# Fitting an antibody to a bacterial calcium-binding protein

The surface this antibody covers is a patch of strands and adjoining loops, mostly in the latter half of a calcium-binding protein sequence from Hyphomicrobiales, possibly one domain of the protein. Nothing here is measured: the structures are predictions, and every binding outcome is inferred from them.

Target sequence: MAGGAGNDVLNGAGGADTLDGGAGADRLTSGAGNDSFKFNFGEANGDVVTDFTGAGANVGDHLDFYGYGTLATGATIQQVGTTDFYQITPDAAHGGAAAAETIEILNVFNLNTSAGSNDFILH

Starting antibody Fv: VH: QVQLQQSGSEMARPGASVKLPCKASGDTSTLYEVHWVKQRHGHGPEWIGNILPEFGATNYAEKFKNKVTLTVDRSSRTVYMHLSRLTSEDSAVYYCTRNNLDIPLLYWGQGTSLTVSS VL: DILMTQTPLSLPVSLGDQASISCRSSQNLLKSDGNNYLEWYLQRPGQSPKLLIYKGSNRLSGVPDRFSGSGSGTDFTLKISRVEAEDLGIYYCFQIFERRGTFGGGTKLEIK

In silico complex, binder last:
Amino acid sequence: MAGGAGNDVLNGAGGADTLDGGAGADRLTSGAGNDSFKFNFGEANGDVVTDFTGAGANVGDHLDFYGYGTLATGATIQQVGTTDFYQITPDAAHGGAAAAETIEILNVFNLNTSAGSNDFILH
Amino acid sequence: QVQLQQSGSEMARPGASVKLPCKASGDTSTLYEVHWVKQRHGHGPEWIGNILPEFGATNYAEKFKNKVTLTVDRSSRTVYMHLSRLTSEDSAVYYCTRNNLDIPLLYWGQGTSLTVSS
Amino acid sequence: DILMTQTPLSLPVSLGDQASISCRSSQNLLKSDGNNYLEWYLQRPGQSPKLLIYKGSNRLSGVPDRFSGSGSGTDFTLKISRVEAEDLGIYYCFQIFERRGTFGGGTKLEIK
Repeated sequence: MAGGAGNDVLNGAGGADTLDGGAGADRLTSGAGNDSFKFNFGEANGDVVTDFTGAGANVGDHLDFYGYGTLATGATIQQVGTTDFYQITPDAAHGGAAAAETIEILNVFNLNTSAGSNDFILH
Repeated sequence: QVQLQQSGSEMARPGASVKLPCKASGDTSTLYEVHWVKQRHGHGPEWIGNILPEFGATNYAEKFKNKVTLTVDRSSRTVYMHLSRLTSEDSAVYYCTRNNLDIPLLYWGQGTSLTVSS
Repeated sequence: DILMTQTPLSLPVSLGDQASISCRSSQNLLKSDGNNYLEWYLQRPGQSPKLLIYKGSNRLSGVPDRFSGSGSGTDFTLKISRVEAEDLGIYYCFQIFERRGTFGGGTKLEIK
């Protein structure tokens, strides 16, 4: 499921879905099932994931980041202080801190941002 | 180095309002939260609330929800704490603090001493 | 709100003693990343609180290694292996596990 350009509102159905808001500040609601929220470099900033489930668990929803680099090359995702905002910092080859983007994952304060997490992959 | 500049002393009368500044300087290129802490003389600190200046998002302790409003002027990198309907119970030192990454309340201002008296 | 209970309220010591300060939270502070979201502060007279230990057990750079934090979940301990005069003051635990922070009531470390 993809939104394209502009500020989109996407609602997944039941079952395992992949949601890609595209460019702009988007609101992504996955619904039931174990879902993927897809973010391409340059397109995540301002996005809101409204119903991420299973943060920190072995089973649940998943964040998939493309074009930022990997954990091994220095890309990161980090909680912004104590908030439900998360900053994705691309590796140096993709602009580093100057190209960082911020998403909100509503009411999620326990996303596992460590290596080996079941909550995200930096591809 | 991150520095937080606060006013040293403020005086006000009961029933008035006051606006306390917290101006950030140094390396502030990343997203950060500013927190406020109240400490009355002879008492422990109390967490008041915080603001994420980039987005204006705020959280307040229940006790302070109707007493305090946090605002930001992004151009001057200044957070303001507005205290309303002052009483003698509001006389305290008010600290602003900020995080670094996931380490909360790391950098502290020197505190503003507020005195509310007739 | 998460209640933070410190004991003892006052801890008289002689210089060179070991000191142990307890903090108990009303809620589990361990997150899925394996970290306990609890901090320890020291406030010396006339000063702002200063961070000593973050995430339960990590000493902030520049904090002497005689300070150690331990515990997990709801029960946490700050230990000072050999108290020095500069360690006197009031110790506070603090949490901001989700969106609202709370301090413990404090433990005053003072000379017998």

Antibody residues are marked HC (heavy chain) or LC (light chain) and numbered sequentially along each chain. Unmarked residues belong to the target. Each trial is compared with the reference, the best design so far, which changes only when a variant beats it.

## LC Arg99→Ile

What happens when isoleucine replaces this CDR-L3 arginine? Computed binding goes down. The arginine hydrogen-bonds to Asn107 and rests against Phe109, whereas the variant cannot be placed reliably. A branched hydrophobic side chain may fit poorly here.

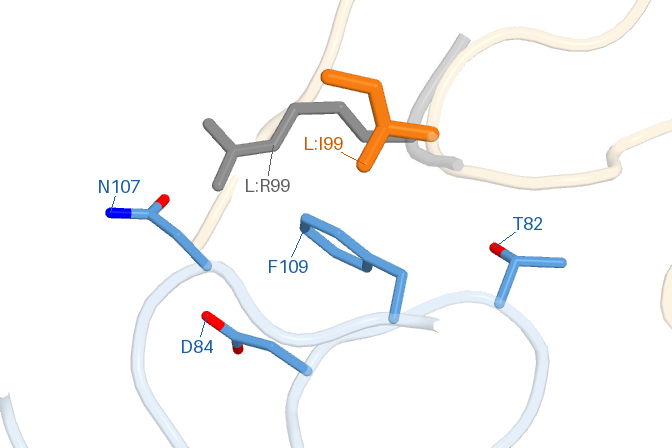
LC Arg99→Ile near Asn107 and Phe109, with the old side chain gray, the new one orange and target residues blue. Dashes in these pictures mark polar contacts in a single prediction; the discussion ignores those that don't recur across predictions.

## HC Leu52→Asp + Phe55→Tyr

How does a more polar CDR-H2 fare? The pair is predicted to destabilize the complex. HC Leu52 lies against Val80 and Phe85, and HC Phe55 against Phe85 and Thr102. The variant's position is uncertain, but a carboxylate plausibly suits this hydrophobic patch poorly.

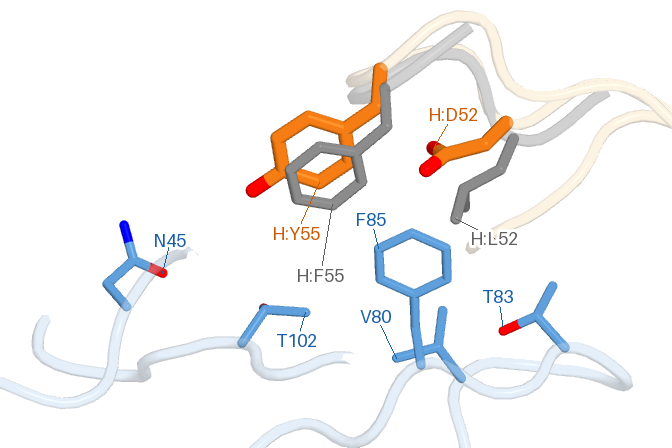
HC Leu52→Asp + Phe55→Tyr near Val80, Phe85 and Thr102, overlaid on the earlier design's pose.

## HC Glu33→Tyr + Asn99→His

Can rings serve at these CDR-H1 and CDR-H3 positions? The substitutions are computed to be unfavorable. HC Glu33 lies along Gly81, Thr82 and Thr83, hydrogen-bonding to Thr82's side chain and backbone, while HC Asn99 only grazes Gly81. No dependable pose emerges, perhaps because tyrosine cannot reproduce those bonds.

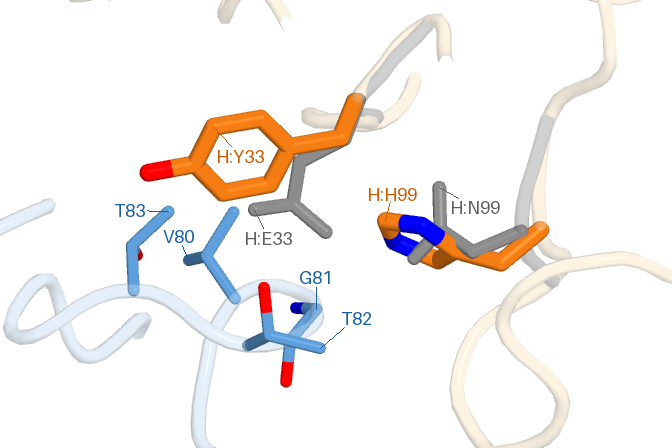
HC Glu33→Tyr + Asn99→His near Gly81, Thr82 and Thr83, overlaid on the earlier design's pose.

## HC Glu33→Trp + Leu101→Lys

What about tryptophan there, with a lysine in CDR-H3? Computed binding falls, and the placement is unresolved. Tryptophan lacks the oxygens glutamate offers Thr82, and HC Leu101 only brushes Gln78 and Gly81 in the reference. Either substitution could be responsible.

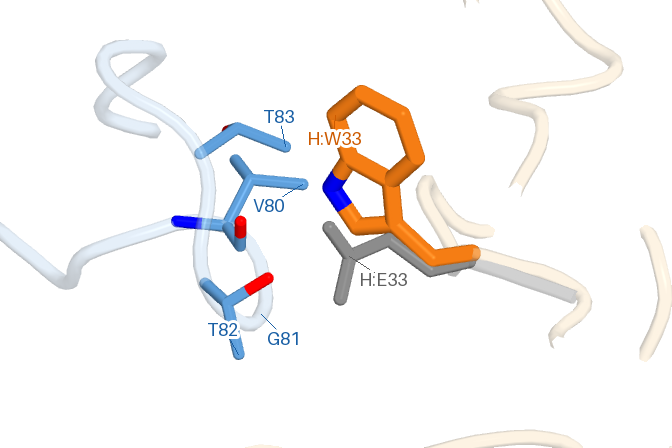
HC Glu33→Trp near Gly81, Thr82 and Thr83, overlaid on the earlier design's pose.

## HC Leu101→Gly

Does that leucine's side chain matter? Removing it is predicted to destabilize the complex, and leaves no trustworthy pose. Its faint contacts with Gln78 and Gly81 hardly explain this. It may help shape CDR-H3, which glycine would make more flexible.

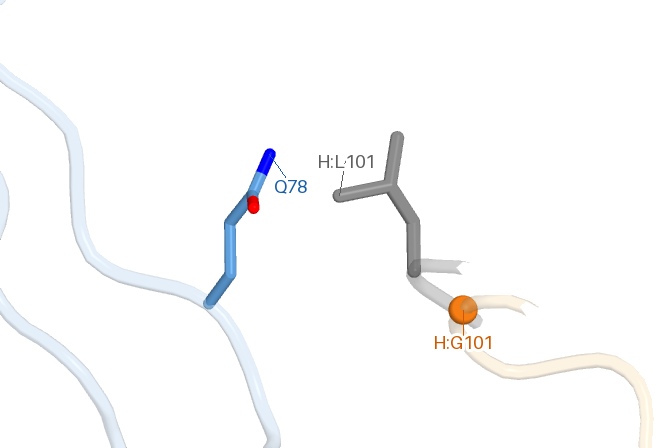
HC Leu101→Gly near Gln78.

## HC Phe55→Tyr + Ala57→Lys + LC Asp33→Asn

What follows from changing CDR-H2 and CDR-L1 together? Computed binding goes up, and all three substitutions enter the reference. HC Lys57 trades alanine's contact with Phe85 for a salt bridge to Glu104. HC Tyr55 stays on Phe85 but leaves Thr102, and LC Asn33 remains peripheral, near Asn112 and Ser114. Elsewhere HC Leu31 gains Phe85, while LC Glu98 loosens from Phe109. The charge pairing is an attractive explanation, though not isolated.

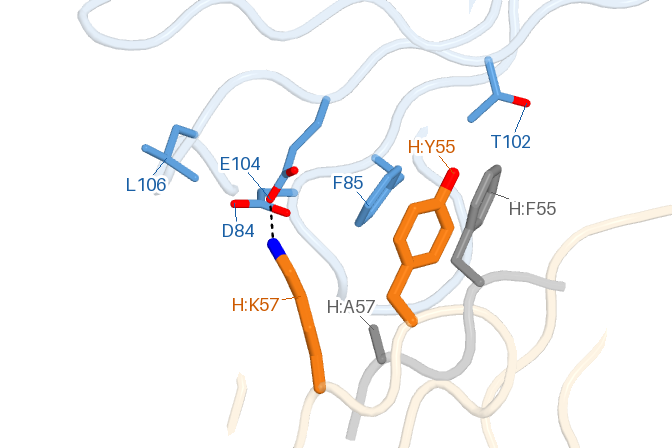
HC Ala57→Lys + Phe55→Tyr near Asp84, Phe85 and Glu104.

## HC Thr30→Ile + Tyr55→Ala

How does added bulk in CDR-H1 combine with less in CDR-H2? Computed binding drops sharply, and the pose becomes uncertain. HC Thr30 merely skims Gln87, whereas HC Tyr55 leans on Phe85. Losing that ring contact seems the likelier cause.

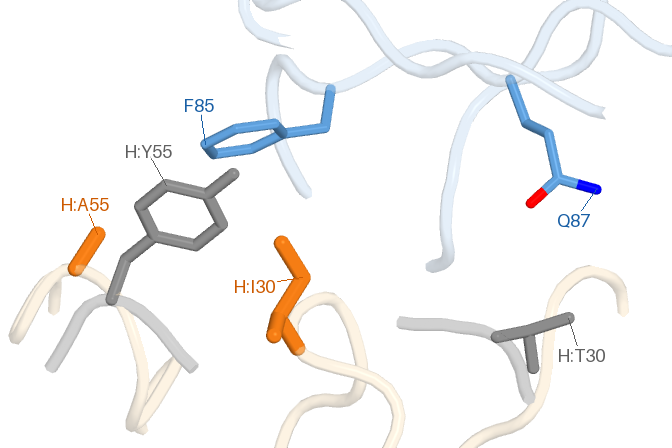
HC Tyr55→Ala + Thr30→Ile near Phe85 and Gln87.

## HC Leu31→Val + Asp102→Lys

What do a shorter CDR-H1 side chain and a CDR-H3 charge reversal do? Together they are computed to be unfavorable. Valine keeps leucine's contacts with Val80 and Phe85, and lysine, like aspartate, scarcely reaches Gln78. A hydrogen bond from HC Asn50 to Thr82 disappears, so the cost may be indirect.

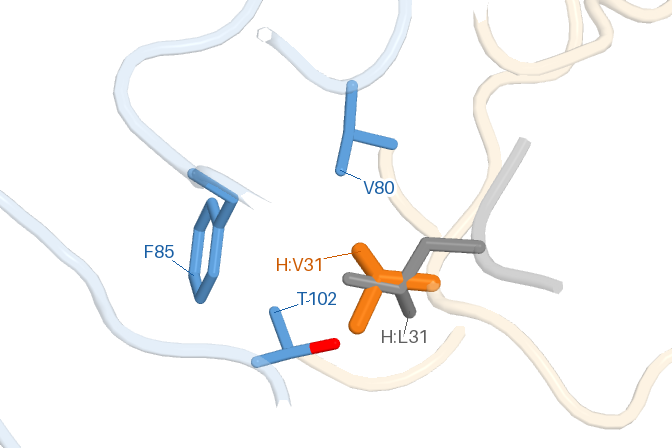
HC Leu31→Val near Val80, Phe85 and Thr102.

## HC Thr30→Tyr + Glu33→Asn + LC Arg99→Val

Where do these changes in CDR-H1 and CDR-L3 lead? They are predicted to destabilize the complex severely, with no reliable placement. In the reference, HC Thr30 grazes Gln87, HC Glu33 bonds to Thr82 and LC Arg99 touches Phe109. Asparagine may be too short to replace glutamate, and valine is branched like the earlier isoleucine, but their effects cannot be separated.

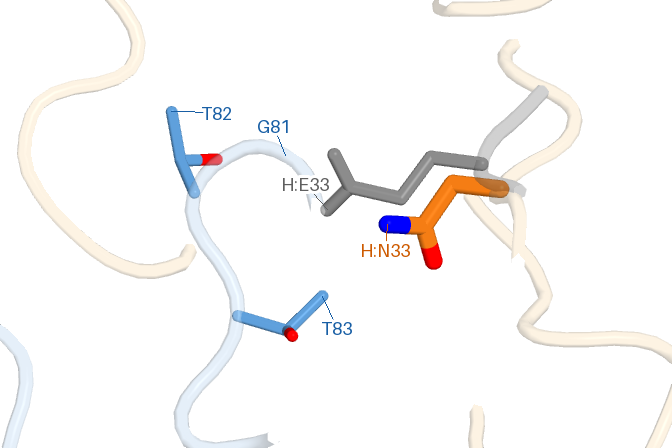
HC Glu33→Asn near Gly81, Thr82 and Thr83.

## LC Arg99→Gly

What if this position has no side chain? The substitution is computed to be favorable and joins the reference. Glycine gives up arginine's packing on Phe109 and only skirts it and Thr82. Meanwhile HC Glu33 gains contact with Gly81, HC Leu52 with Val80 and HC Tyr55 with Thr102, although HC Leu31 leaves Phe85. Extra room or flexibility may let the heavy chain settle better.

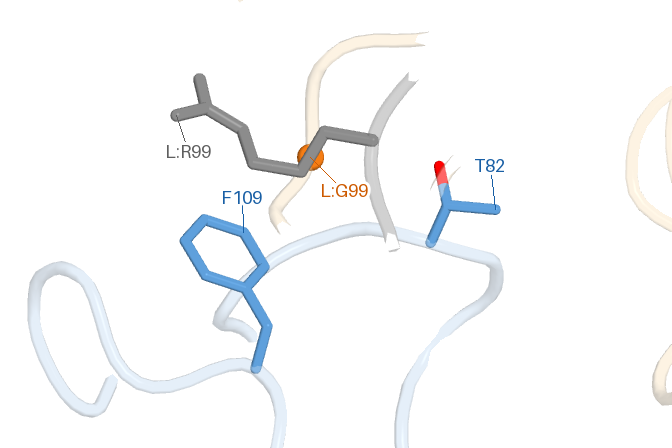
LC Arg99→Gly near Thr82 and Phe109.

## LC Lys31→Asp + Gly99→Asp

How do aspartates fare in CDR-L1 and CDR-L3? Computed binding declines. LC Asp31 loses lysine's hydrogen bonds to Gln79 and the Phe109 backbone. LC Asp99 bonds to Thr82 and contacts Thr83 and Phe109, but HC Glu33 loses its own bonds to Thr82, suggesting that the carboxylates compete. New contacts, including a backbone bond between HC Leu101 and Gly81, apparently do not compensate.

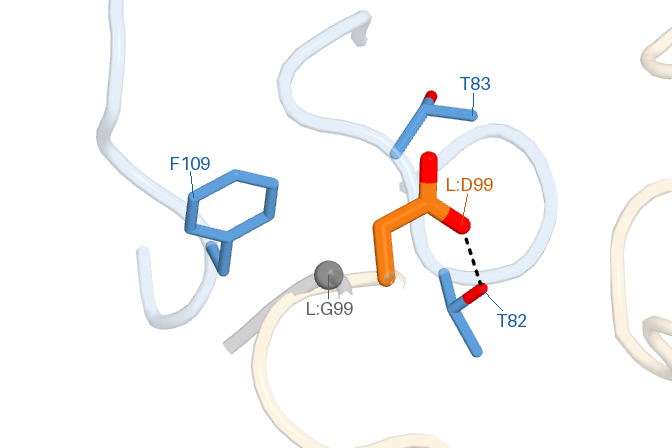
LC Gly99→Asp near Thr82, Thr83 and Phe109.

## HC Leu31→Ile + LC Lys31→Leu

What about aliphatic substitutions in CDR-H1 and CDR-L1? The pair is computed to be strongly unfavorable, and the variant finds no settled pose. HC Leu31 has only light contact with Val80, Gln87 and Thr102 in this reference. The likelier loss is LC Lys31, since leucine's side chain cannot hydrogen-bond to Gln79 or Phe109.

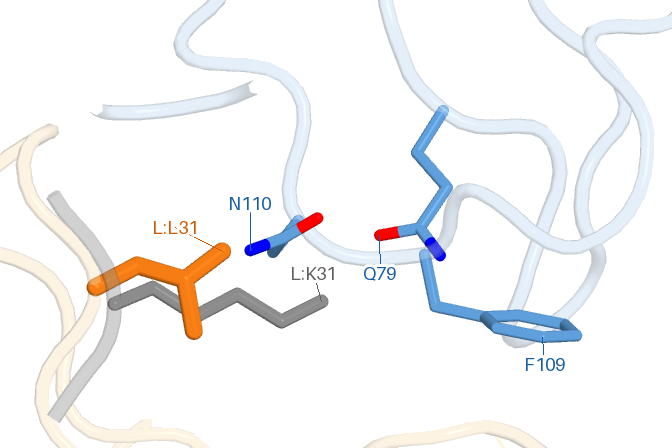
LC Lys31→Leu near Gln79, Phe109 and Asn110.

## HC Glu33→Leu + LC Gly99→Tyr

Can leucine and tyrosine serve on either side of Thr82? Computed binding goes down steeply. HC Leu33 touches Thr83 but forfeits glutamate's bonds to Thr82. LC Tyr99 reaches Phe109 and LC Tyr37 meets Thr82, yet HC Leu52 withdraws from Val80 and Thr83, and HC Tyr55 from Thr102. Lost polar anchoring and added bulk may both contribute.

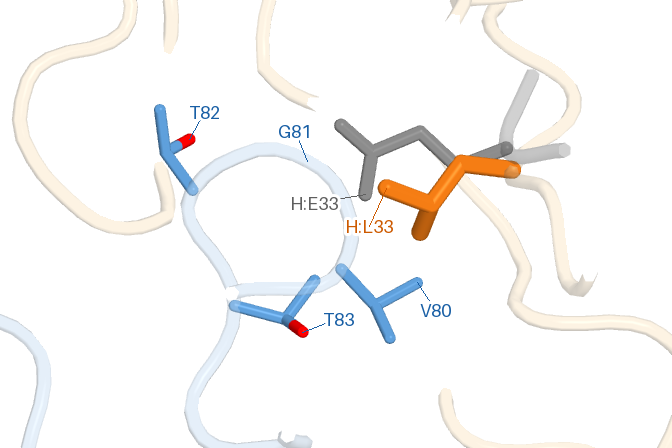
HC Glu33→Leu near Gly81, Thr82 and Thr83.

## HC Leu52→Gln + LC Ile96→Gly

What comes of glutamine in CDR-H2 and glycine in CDR-L3? They are predicted to destabilize the complex greatly, leaving its arrangement in doubt. HC Leu52 nestles among Val80, Thr83 and Phe85, and LC Ile96 covers Thr82. Both substitutions remove nonpolar surface that probably supports the interface.

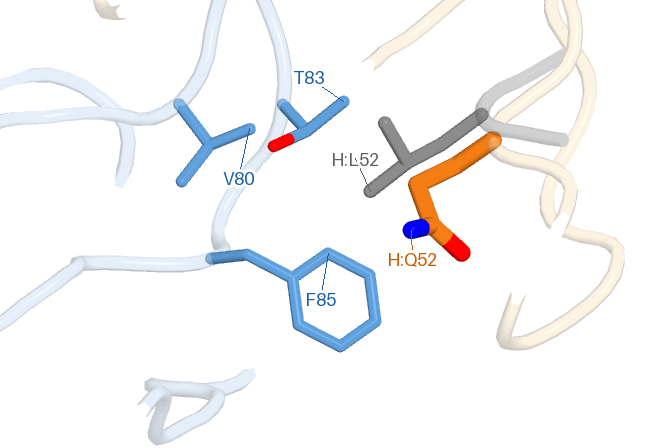
HC Leu52→Gln near Val80, Thr83 and Phe85.

## LC Tyr37→Val + Glu98→Asp

What does trimming side chains in CDR-L1 and CDR-L3 do? Computed binding rises, and both substitutions are carried forward. LC position 37 has no persistent target contact before or after, and LC Asp98 grazes Phe109 as glutamate does. However, LC Ser32 gains hydrogen bonds to Asn110 and the Asn112 backbone, which suggests that CDR-L1 shifts into a better fit.

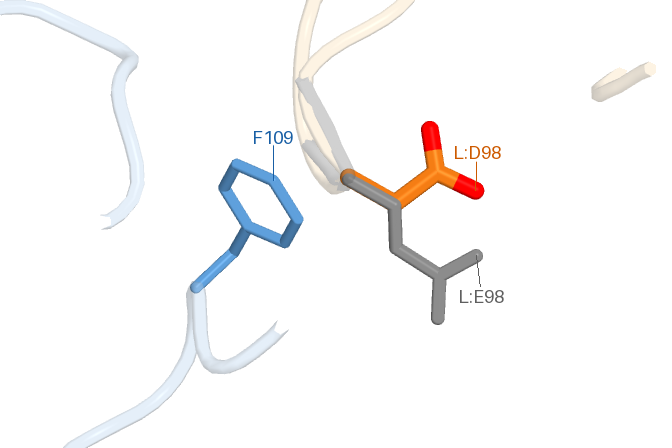
LC Glu98→Asp near Phe109.

## HC Ser29→Phe + LC Ser32→Asn

How do larger residues in CDR-H1 and CDR-L1 fare? The pair is predicted to stabilize the complex and becomes the reference. Neither residue at HC position 29 steadily touches the target. LC Asn32 keeps serine's contacts with Gly56 and Asn112 and its bonding to the Asn110 backbone, and adds packing against Asn110, as does LC Lys31. Bonds to the Asn110 side chain and Asn112 backbone go, along with HC Pro104's contact with Thr82. This mixed exchange does not clearly explain the gain.

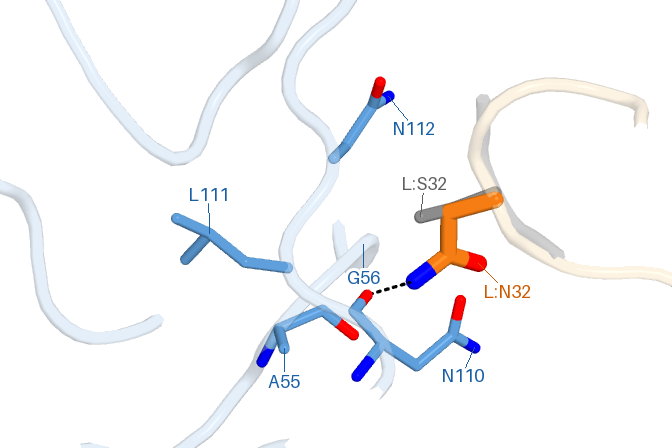
LC Ser32→Asn near Gly56, Asn110 and Asn112.

## What this target wants from a binder

The best design carries HC Ser29→Phe + Phe55→Tyr + Ala57→Lys and LC Ser32→Asn + Asp33→Asn + Tyr37→Val + Glu98→Asp + Arg99→Gly. Its computed binding is far above that of the start, and its interface is predicted with confidence.

Final antibody Fv: VH: QVQLQQSGSEMARPGASVKLPCKASGDTFTLYEVHWVKQRHGHGPEWIGNILPEYGKTNYAEKFKNKVTLTVDRSSRTVYMHLSRLTSEDSAVYYCTRNNLDIPLLYWGQGTSLTVSS VL: DILMTQTPLSLPVSLGDQASISCRSSQNLLKNNGNNVLEWYLQRPGQSPKLLIYKGSNRLSGVPDRFSGSGSGTDFTLKISRVEAEDLGIYYCFQIFDGRGTFGGGTKLEIK

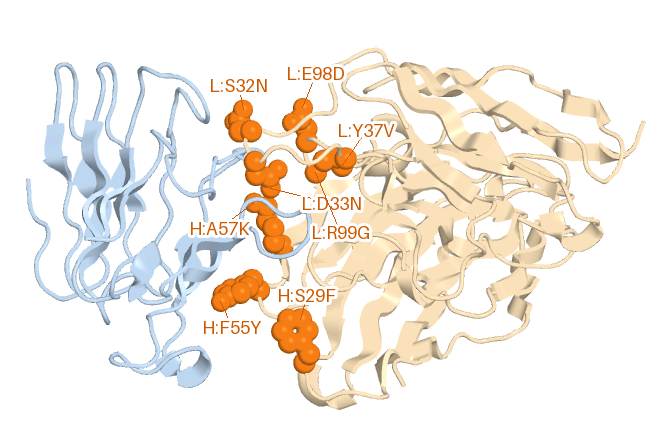
The whole final complex, with the target pale blue, the antibody pale orange and side chains that differ from the start as orange spheres.

The predictions favor a glutamate at HC position 33, hydrogen-bonded to Thr82, with LC Ile96 against the same threonine. Over Val80, Phe85 and Thr102 they favor nonpolar cover from HC Leu31, HC Leu52 and an aromatic ring at HC position 55. Beside that patch, HC Lys57 pairs with the acidic Asp84 and Glu104.

On the light-chain side, they favor hydrogen-bonding residues: LC Lys31 for Gln79 and the Phe109 backbone, and LC Asn32 along Asn110. Glycine does best among the residues tried at LC position 99, while HC position 101 prefers leucine to glycine.

The predictions discourage replacing HC Glu33 or LC Lys31, making HC position 52 polar, removing the ring at HC position 55, and putting branched, aromatic or acidic side chains at LC position 99. Most of these preferences come from combined substitutions, so they are less certain than the single-substitution results at LC position 99 and HC position 101.